Target, very short patch repair endonuclease from Coriobacteriia: MEVQAKNKSMQGNKRRDTKPELILRKMLRDAGYPGYRLQWKVPGRPDIAYPGRKIAVFINGCFWHRCPKCNLPIPKSNQEFWKAKFRRNVERDRKNTNELEALGWKVFVIWECELRQPEASGSIEYLFLKLGEEKDENP

Starting antibody Fv: VH: EVQLQESGPSLVKPSQTLSLTCSVTGDSVSKGFWSWIRKFPGNKLEYMGYILLTGSTSYHPSLKSRISITRDTSKNQYYLQLNSVTTEDTATYYCARFAFAYWGQGTSVTVSS VL: DIVLTQSPATLSVTPGDSVSLSCRASQSVENFLHWYQQKSHESPRLLIKYASELNSGIPSRFSGSGSGTDFTLSINSVETEDFGMYFCQQNWWSPYTFGGGTKLEIK

The site is largely helical and centres on the target stretch from Pro118 to Glu133, flanked by Ala31 and by a loop carrying Pro68 and Lys69. At the outset, CDR-H2 meets Glu119, VH Phe33 and VH Phe98 rest against Glu125, and VL Phe32 and VL Tyr50 cover Tyr126. CDR-L3 forms main-chain hydrogen bonds with Ala120 and Gly122.

Numbering is sequential along each chain. Binder residues carry a VH or VL label, and unlabelled residues belong to the target. All structures and effects on binding are computed from a model of the interface, and none is measured.

## Candidate 1: VL Y50G+Y96L

VL Y50G+Y96L is predicted to impair binding severely, and the starting Fv remains the working design. Before the edits, VL Tyr50 in CDR-L2 lies against Tyr126, while VL Tyr96 in CDR-L3 grazes Ala120, Ser121, Gly122 and Glu125. The candidate cannot be placed reliably on the target, so its contacts are unknown. Losing both aromatic rings plausibly removes support along the site, but the cost cannot be divided between the edits.

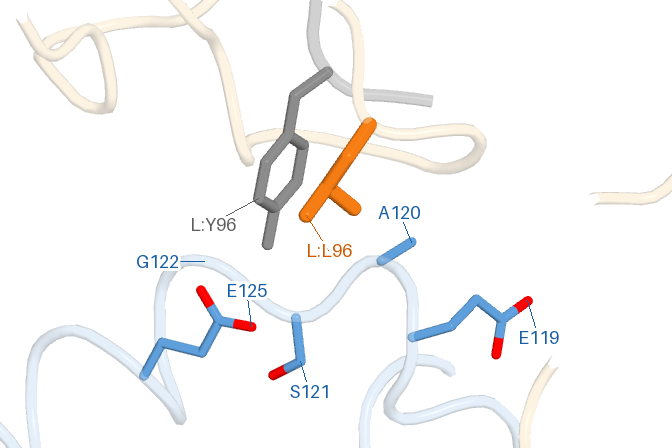
VL Y96L near target Glu119, Ala120, Ser121, Gly122 and Glu125, with the old side chain in gray, the new one in orange and target residues in blue. Dashes in these pictures mark polar contacts in a single prediction; the text goes by what most predictions agree on, which may be fewer bonds.

## Candidate 2: VH F98Y

The VH F98Y variant is expected to keep about the same affinity, and is not adopted. Tyrosine at this CDR-H3 position leans on Glu125 as phenylalanine does, and its added hydroxyl finds no hydrogen bond to the target. The main-chain bond between VL Trp92 and Gly122 disappears without evident cost.

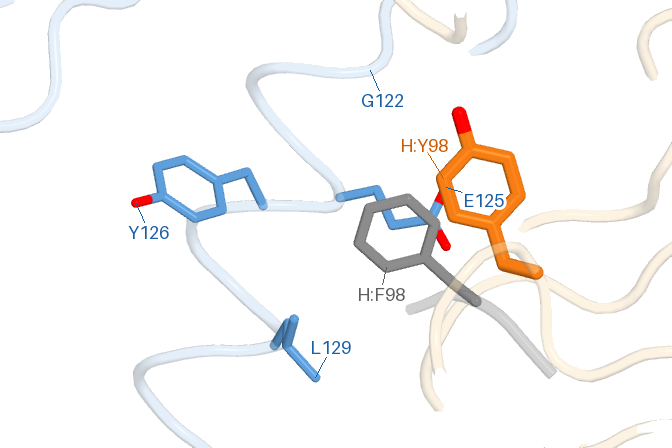
VH F98Y beside target Gly122, Glu125, Tyr126 and Leu129.

## Candidate 3: VH L52D + VL Y96F

The VH L52D + VL Y96F combination sharply compromises predicted affinity and is discarded. VH Leu52 in CDR-H2 originally sits against Glu119, so an aspartate would bring a like charge close to that carboxylate. The other edit strips the hydroxyl from VL Tyr96. Either could be responsible, and the model offers no dependable arrangement of the complex to inspect.

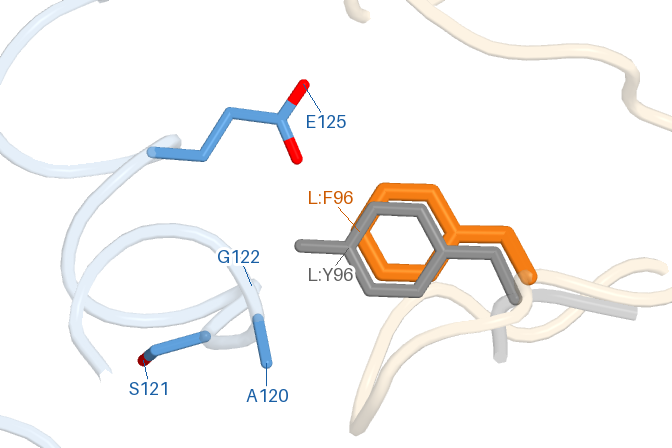
VL Y96F beside target Ala120, Ser121, Gly122 and Glu125.

## Candidate 4: VH F98S

Introduced into this binder, VH F98S is a predicted improvement, and it enters the working design. Serine preserves the contact with Glu125 and adds a hydrogen bond to it. A short polar side chain appears to suit this carboxylate better than a ring does. Tyrosine also carries a hydroxyl, but presumably holds it too far out to make the same bond.

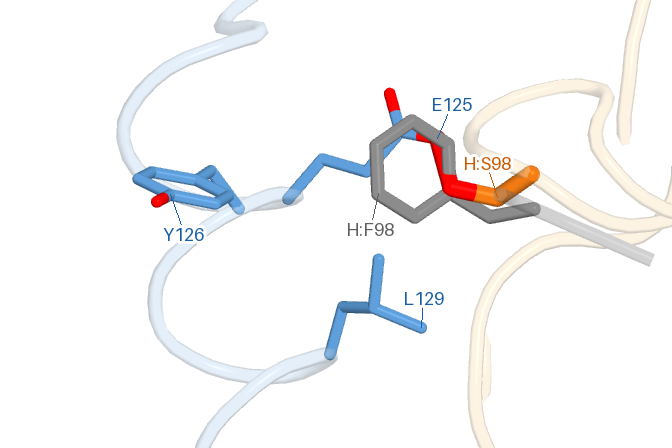
VH F98S beside target Glu125, Tyr126 and Leu129.

## Candidate 5: VH L52I

The VH L52I variant's computed affinity is higher than that of the working design, and the edit is carried forward. Leucine contacts only Glu119, whereas isoleucine also reaches Pro118. Nearby, VH Leu53 trades Ala31 for Met27, VH Thr54 joins it on Met27, and VH Lys31 meets Ala31. VL Trp93 loses contact with Gln117. Branching closer to the backbone may seat CDR-H2 more snugly on this mostly nonpolar patch.

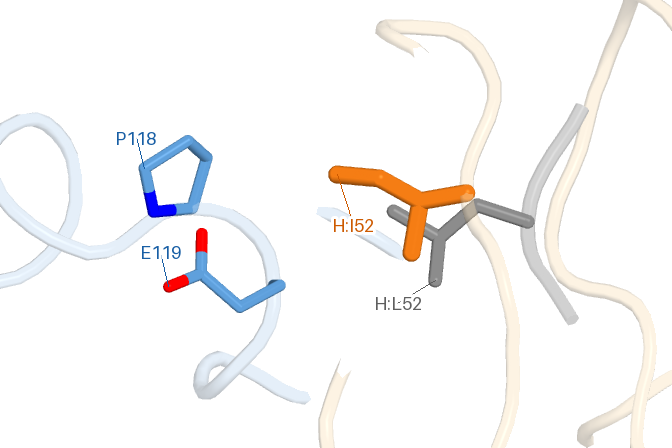
VH L52I beside target Pro118 and Glu119.

## Candidate 6: VH Y50F+T57V

VH Y50F+T57V probably impairs binding in the model, and is set aside. Both edits remove a hydroxyl from CDR-H2. VH Phe50 still lies against Glu119 but lacks the tyrosine's hydrogen bond to that residue's backbone. VH position 57 only brushes Glu119, as threonine or as valine. The missing bond is the likelier cause, although neither edit is tested alone.

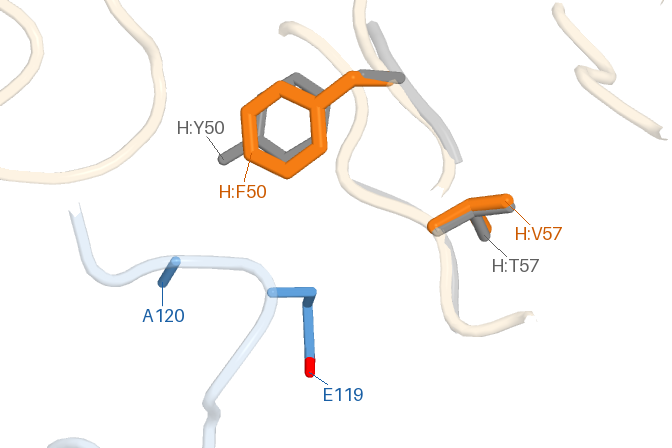
VH Y50F+T57V beside target Glu119 and Ala120.

## Candidate 7: VL W92Y+W93L

The VL W92Y+W93L variant is predicted to gain affinity and becomes the working design. Both smaller CDR-L3 side chains keep contact with Lys69. VL position 92 gives up its main-chain bond to Gly122, and VL position 93 no longer reaches Glu114, Ala120 or Ser121.

Elsewhere, VL Tyr96 exchanges a hydrogen bond to Glu125 for one to the Ser121 backbone, VL Tyr50 extends to Leu129, and VH Leu53 regains Ala31. Less bulk may let the whole Fv settle more favorably, but the credit belongs to the pair.

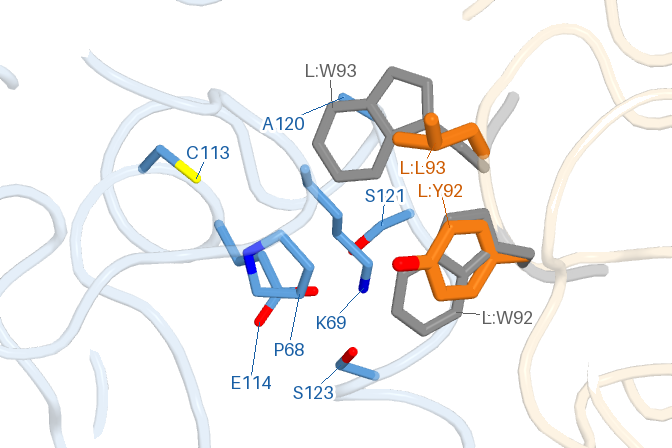
VL W92Y+W93L among target Pro68, Lys69, Cys113, Glu114, Ala120, Ser121 and Ser123.

## Candidate 8: VL L93K

The VL L93K edit severely compromises modelled affinity and is rejected. Leucine rests against Lys69, while the new lysine holds no stable target contact, consistent with repulsion between positive charges. VH Ser98 loses its bond to Glu125, VL Tyr50 leaves Leu129, and VL Lys49 comes near the like-charged Lys130. New hydrogen bonds from VL Glu53 to Tyr126 and from VL Tyr92 to Lys69 evidently do not compensate.

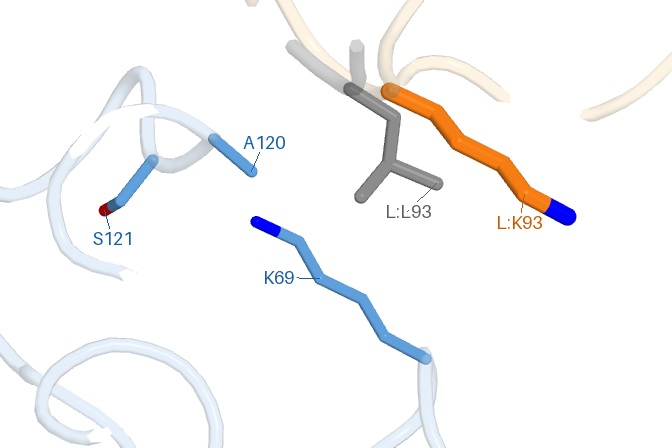
VL L93K beside target Lys69, Ala120 and Ser121.

## Candidate 9: VH S56A

In this binder, VH S56A is computed to be neutral for binding, and the working design is unchanged. Alanine touches Glu119 as serine does, suggesting that this CDR-H2 hydroxyl is dispensable. VH Ser98 loses contact with Glu125, hydrogen bond included, and VH Leu53 leaves Ala31. The contacts do not explain why these losses carry no apparent penalty.

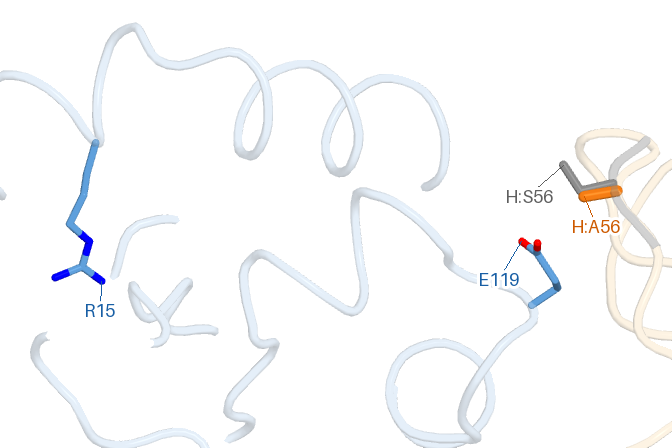
VH S56A near target Arg15 and Glu119.

## Candidate 10: VH S98N + VL Y50T

The VH S98N + VL Y50T variant has lower predicted affinity than the working design and is dropped. Asparagine reproduces the serine's contact and hydrogen bond with Glu125. Threonine still touches Tyr126 but falls short of Leu129, which VL Tyr50 also covers. The reduced nonpolar coverage of the helix is the more plausible cause.

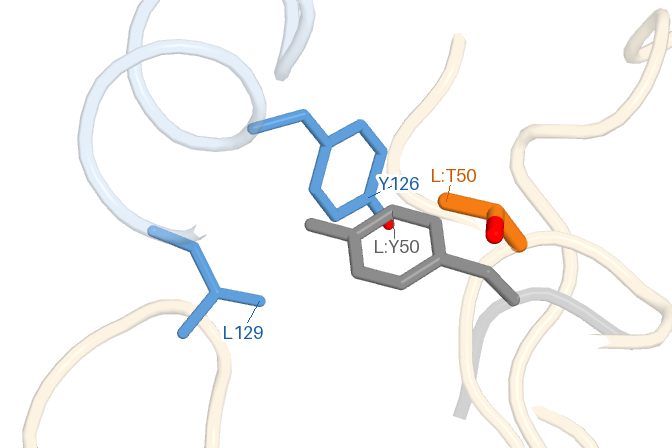
VL Y50T beside target Tyr126 and Leu129.

## Candidate 11: VH S56A + VL S94A

VH S56A + VL S94A is probably a wash for predicted binding, and neither edit is kept. VH Ala56 maintains the contact with Glu119. In CDR-L3, VL Ala94 retains both the serine's packing against Ala120 and its hydrogen bond. That bond joins the two main chains, so it does not need a side-chain hydroxyl.

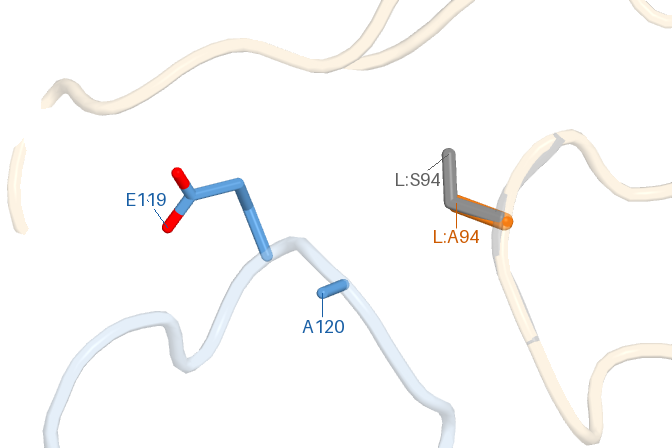
VL S94A beside target Glu119 and Ala120.

## Candidate 12: VH S98N

The VH S98N variant is expected to keep its affinity, and serine stays in the working design. Asparagine again touches and hydrogen-bonds to Glu125, while VH Leu53 slips off Ala31. Either compact donor seems adequate here. This result also points to VL Y50T as the source of the decline in candidate 10.

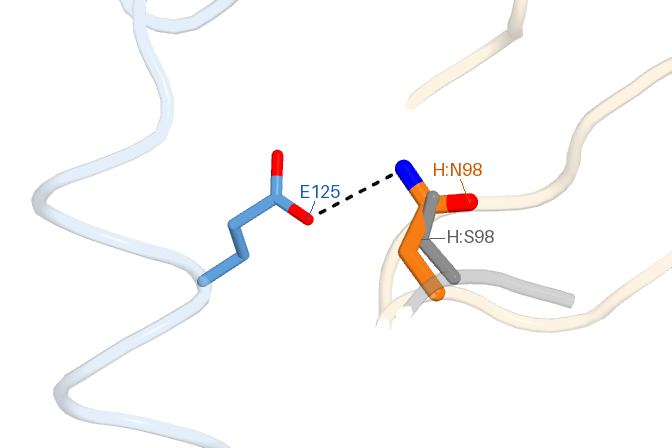
VH S98N beside target Glu125.

## Candidate 13: VL Y92F

The VL Y92F edit greatly compromises predicted affinity and is not retained. Phenylalanine stays against Lys69 and adds a backbone hydrogen bond to it, and VL Asn91 gains a bond to Glu125. However, the main-chain bonds from VL Asn91 to Gly122 and from VL Ser94 to Ala120 both vanish, as does the contact of VH Leu53 with Ala31. CDR-L3 appears to slip out of register. The tyrosine hydroxyl has no evident target partner, so why its removal has this effect is unclear.

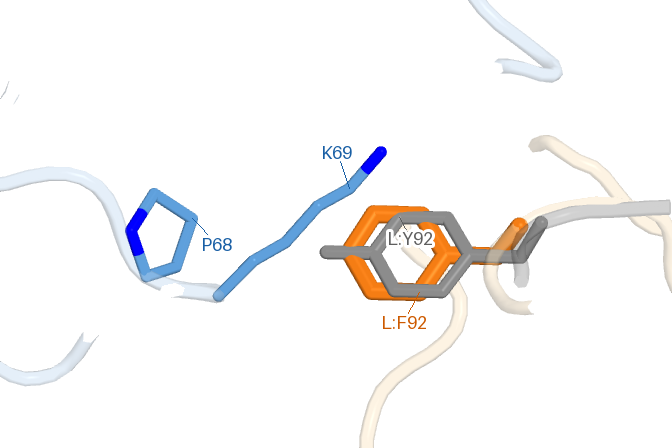
VL Y92F beside target Pro68 and Lys69.

## Candidate 14: VH S58F

Introduced into this binder, VH S58F is a large setback for computed binding, and it is discarded. The ring contacts Glu119, as the CDR-H2 serine does, but VL Ser94 loses its bond to Ala120 and VH Ser98 its bond to Glu125. Polar contacts appear elsewhere, including a salt bridge from VL Glu53 to Lys106. This pattern suggests that extra bulk beside Glu119 pushes the Fv into a poorer orientation.

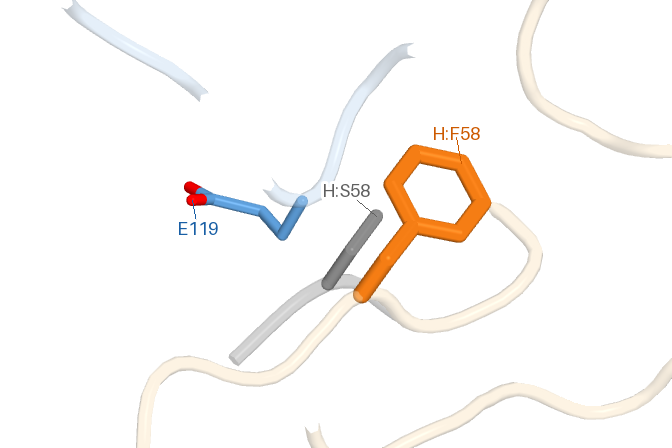
VH S58F beside target Glu119.

## Candidate 15: VH S56A+A101I

The VH S56A+A101I variant's modelled affinity is about the same as that of the working design, and it is not adopted. VH Ala56 again preserves the contact with Glu119. In CDR-H3, VH Ile101 reaches Leu129, whereas the alanine has no lasting target contact. The added nonpolar contact brings no discernible benefit, perhaps because VL Tyr50 already covers that leucine.

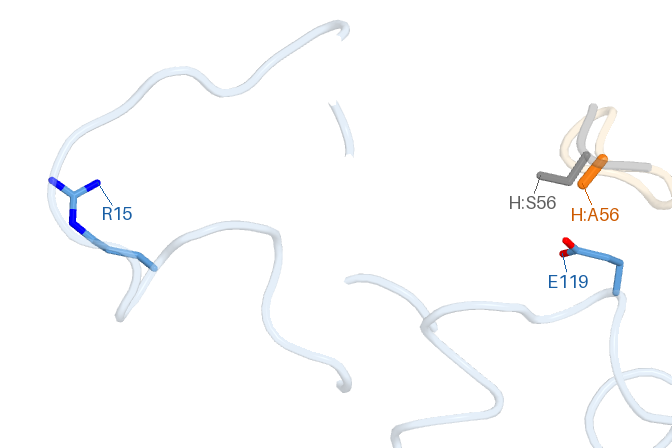
VH S56A near target Arg15 and Glu119.

## Candidate 16: VL Y96H

VL Y96H is predicted to impair binding severely and is rejected. Tyrosine lies against Ser121 and hydrogen-bonds to the backbone of Ser121 and Gly122, whereas the shorter histidine only skims Glu125. VL Asn91 and VL Ser94 also lose their main-chain bonds to the target. New salt bridges, from VH Arg97 to Asp136 and from VL Glu53 to Lys106, do not make up the loss. The tyrosine's reach and hydroxyl probably anchor CDR-L3, which would also fit candidates 1 and 3.

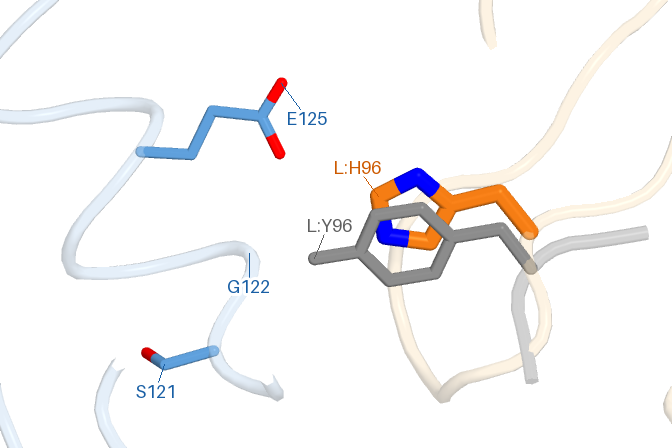
VL Y96H beside target Ser121, Gly122 and Glu125.

## Final design and what the target favors

The best design overall is candidate 7, which carries VH L52I+F98S and VL W92Y+W93L. Its interface is modelled with confidence, and its predicted binding is far better than that of the starting Fv.

Final Fv: VH: EVQLQESGPSLVKPSQTLSLTCSVTGDSVSKGFWSWIRKFPGNKLEYMGYIILTGSTSYHPSLKSRISITRDTSKNQYYLQLNSVTTEDTATYYCARSAFAYWGQGTSVTVSS VL: DIVLTQSPATLSVTPGDSVSLSCRASQSVENFLHWYQQKSHESPRLLIKYASELNSGIPSRFSGSGSGTDFTLSINSVETEDFGMYFCQQNYLSPYTFGGGTKLEIK

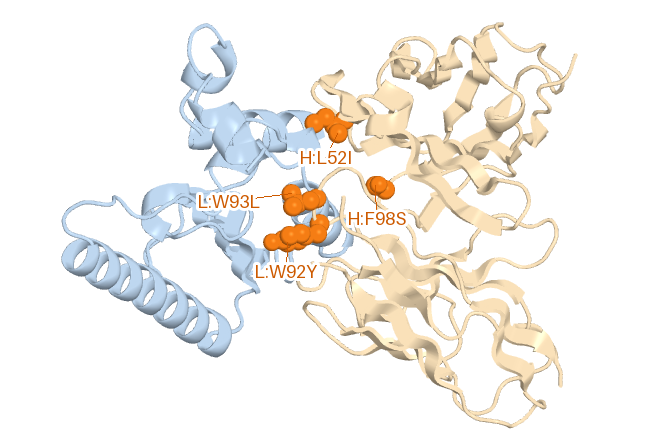
The final complex, with the target in pale blue, the binder in pale orange and side chains that differ from the start as orange spheres.

The predictions favor a binder that hydrogen-bonds to the target backbone from Glu119 to Gly122. VH Tyr50 and VL Tyr96 do so with their side chains, and VL Asn91 and VL Ser94 with their main chains, the latter tolerating alanine. Glu125 is best met by a compact donor, serine or asparagine, at VH position 98. Beside Lys69, the favored pair is VL Tyr92 and VL Leu93.

Nonpolar contacts surround this core. VH Ile52 meets Pro118, and VH Leu53 lies against Met27, Ala31 and Phe128. Aromatic rings cover the helix, with VH Phe33 on Ile124, Glu125 and Phe128, VL Phe32 on Tyr126, and VL Tyr50 on Tyr126 and Leu129. At the rim, VL Lys49 and VL Glu53 form salt bridges with Glu133 and Lys130 respectively, though no edit tests their value.

The predictions disfavor a positive charge at VL position 93, a bulky ring at VH position 58, phenylalanine at VL position 92, and shorter side chains in place of VL Tyr50 or VL Tyr96. An acid at VH position 52 and loss of the VH Tyr50 hydroxyl are also suspect, on evidence from paired edits only. New peripheral contacts are not predicted to make up for a disrupted CDR-L3 hold on the target backbone.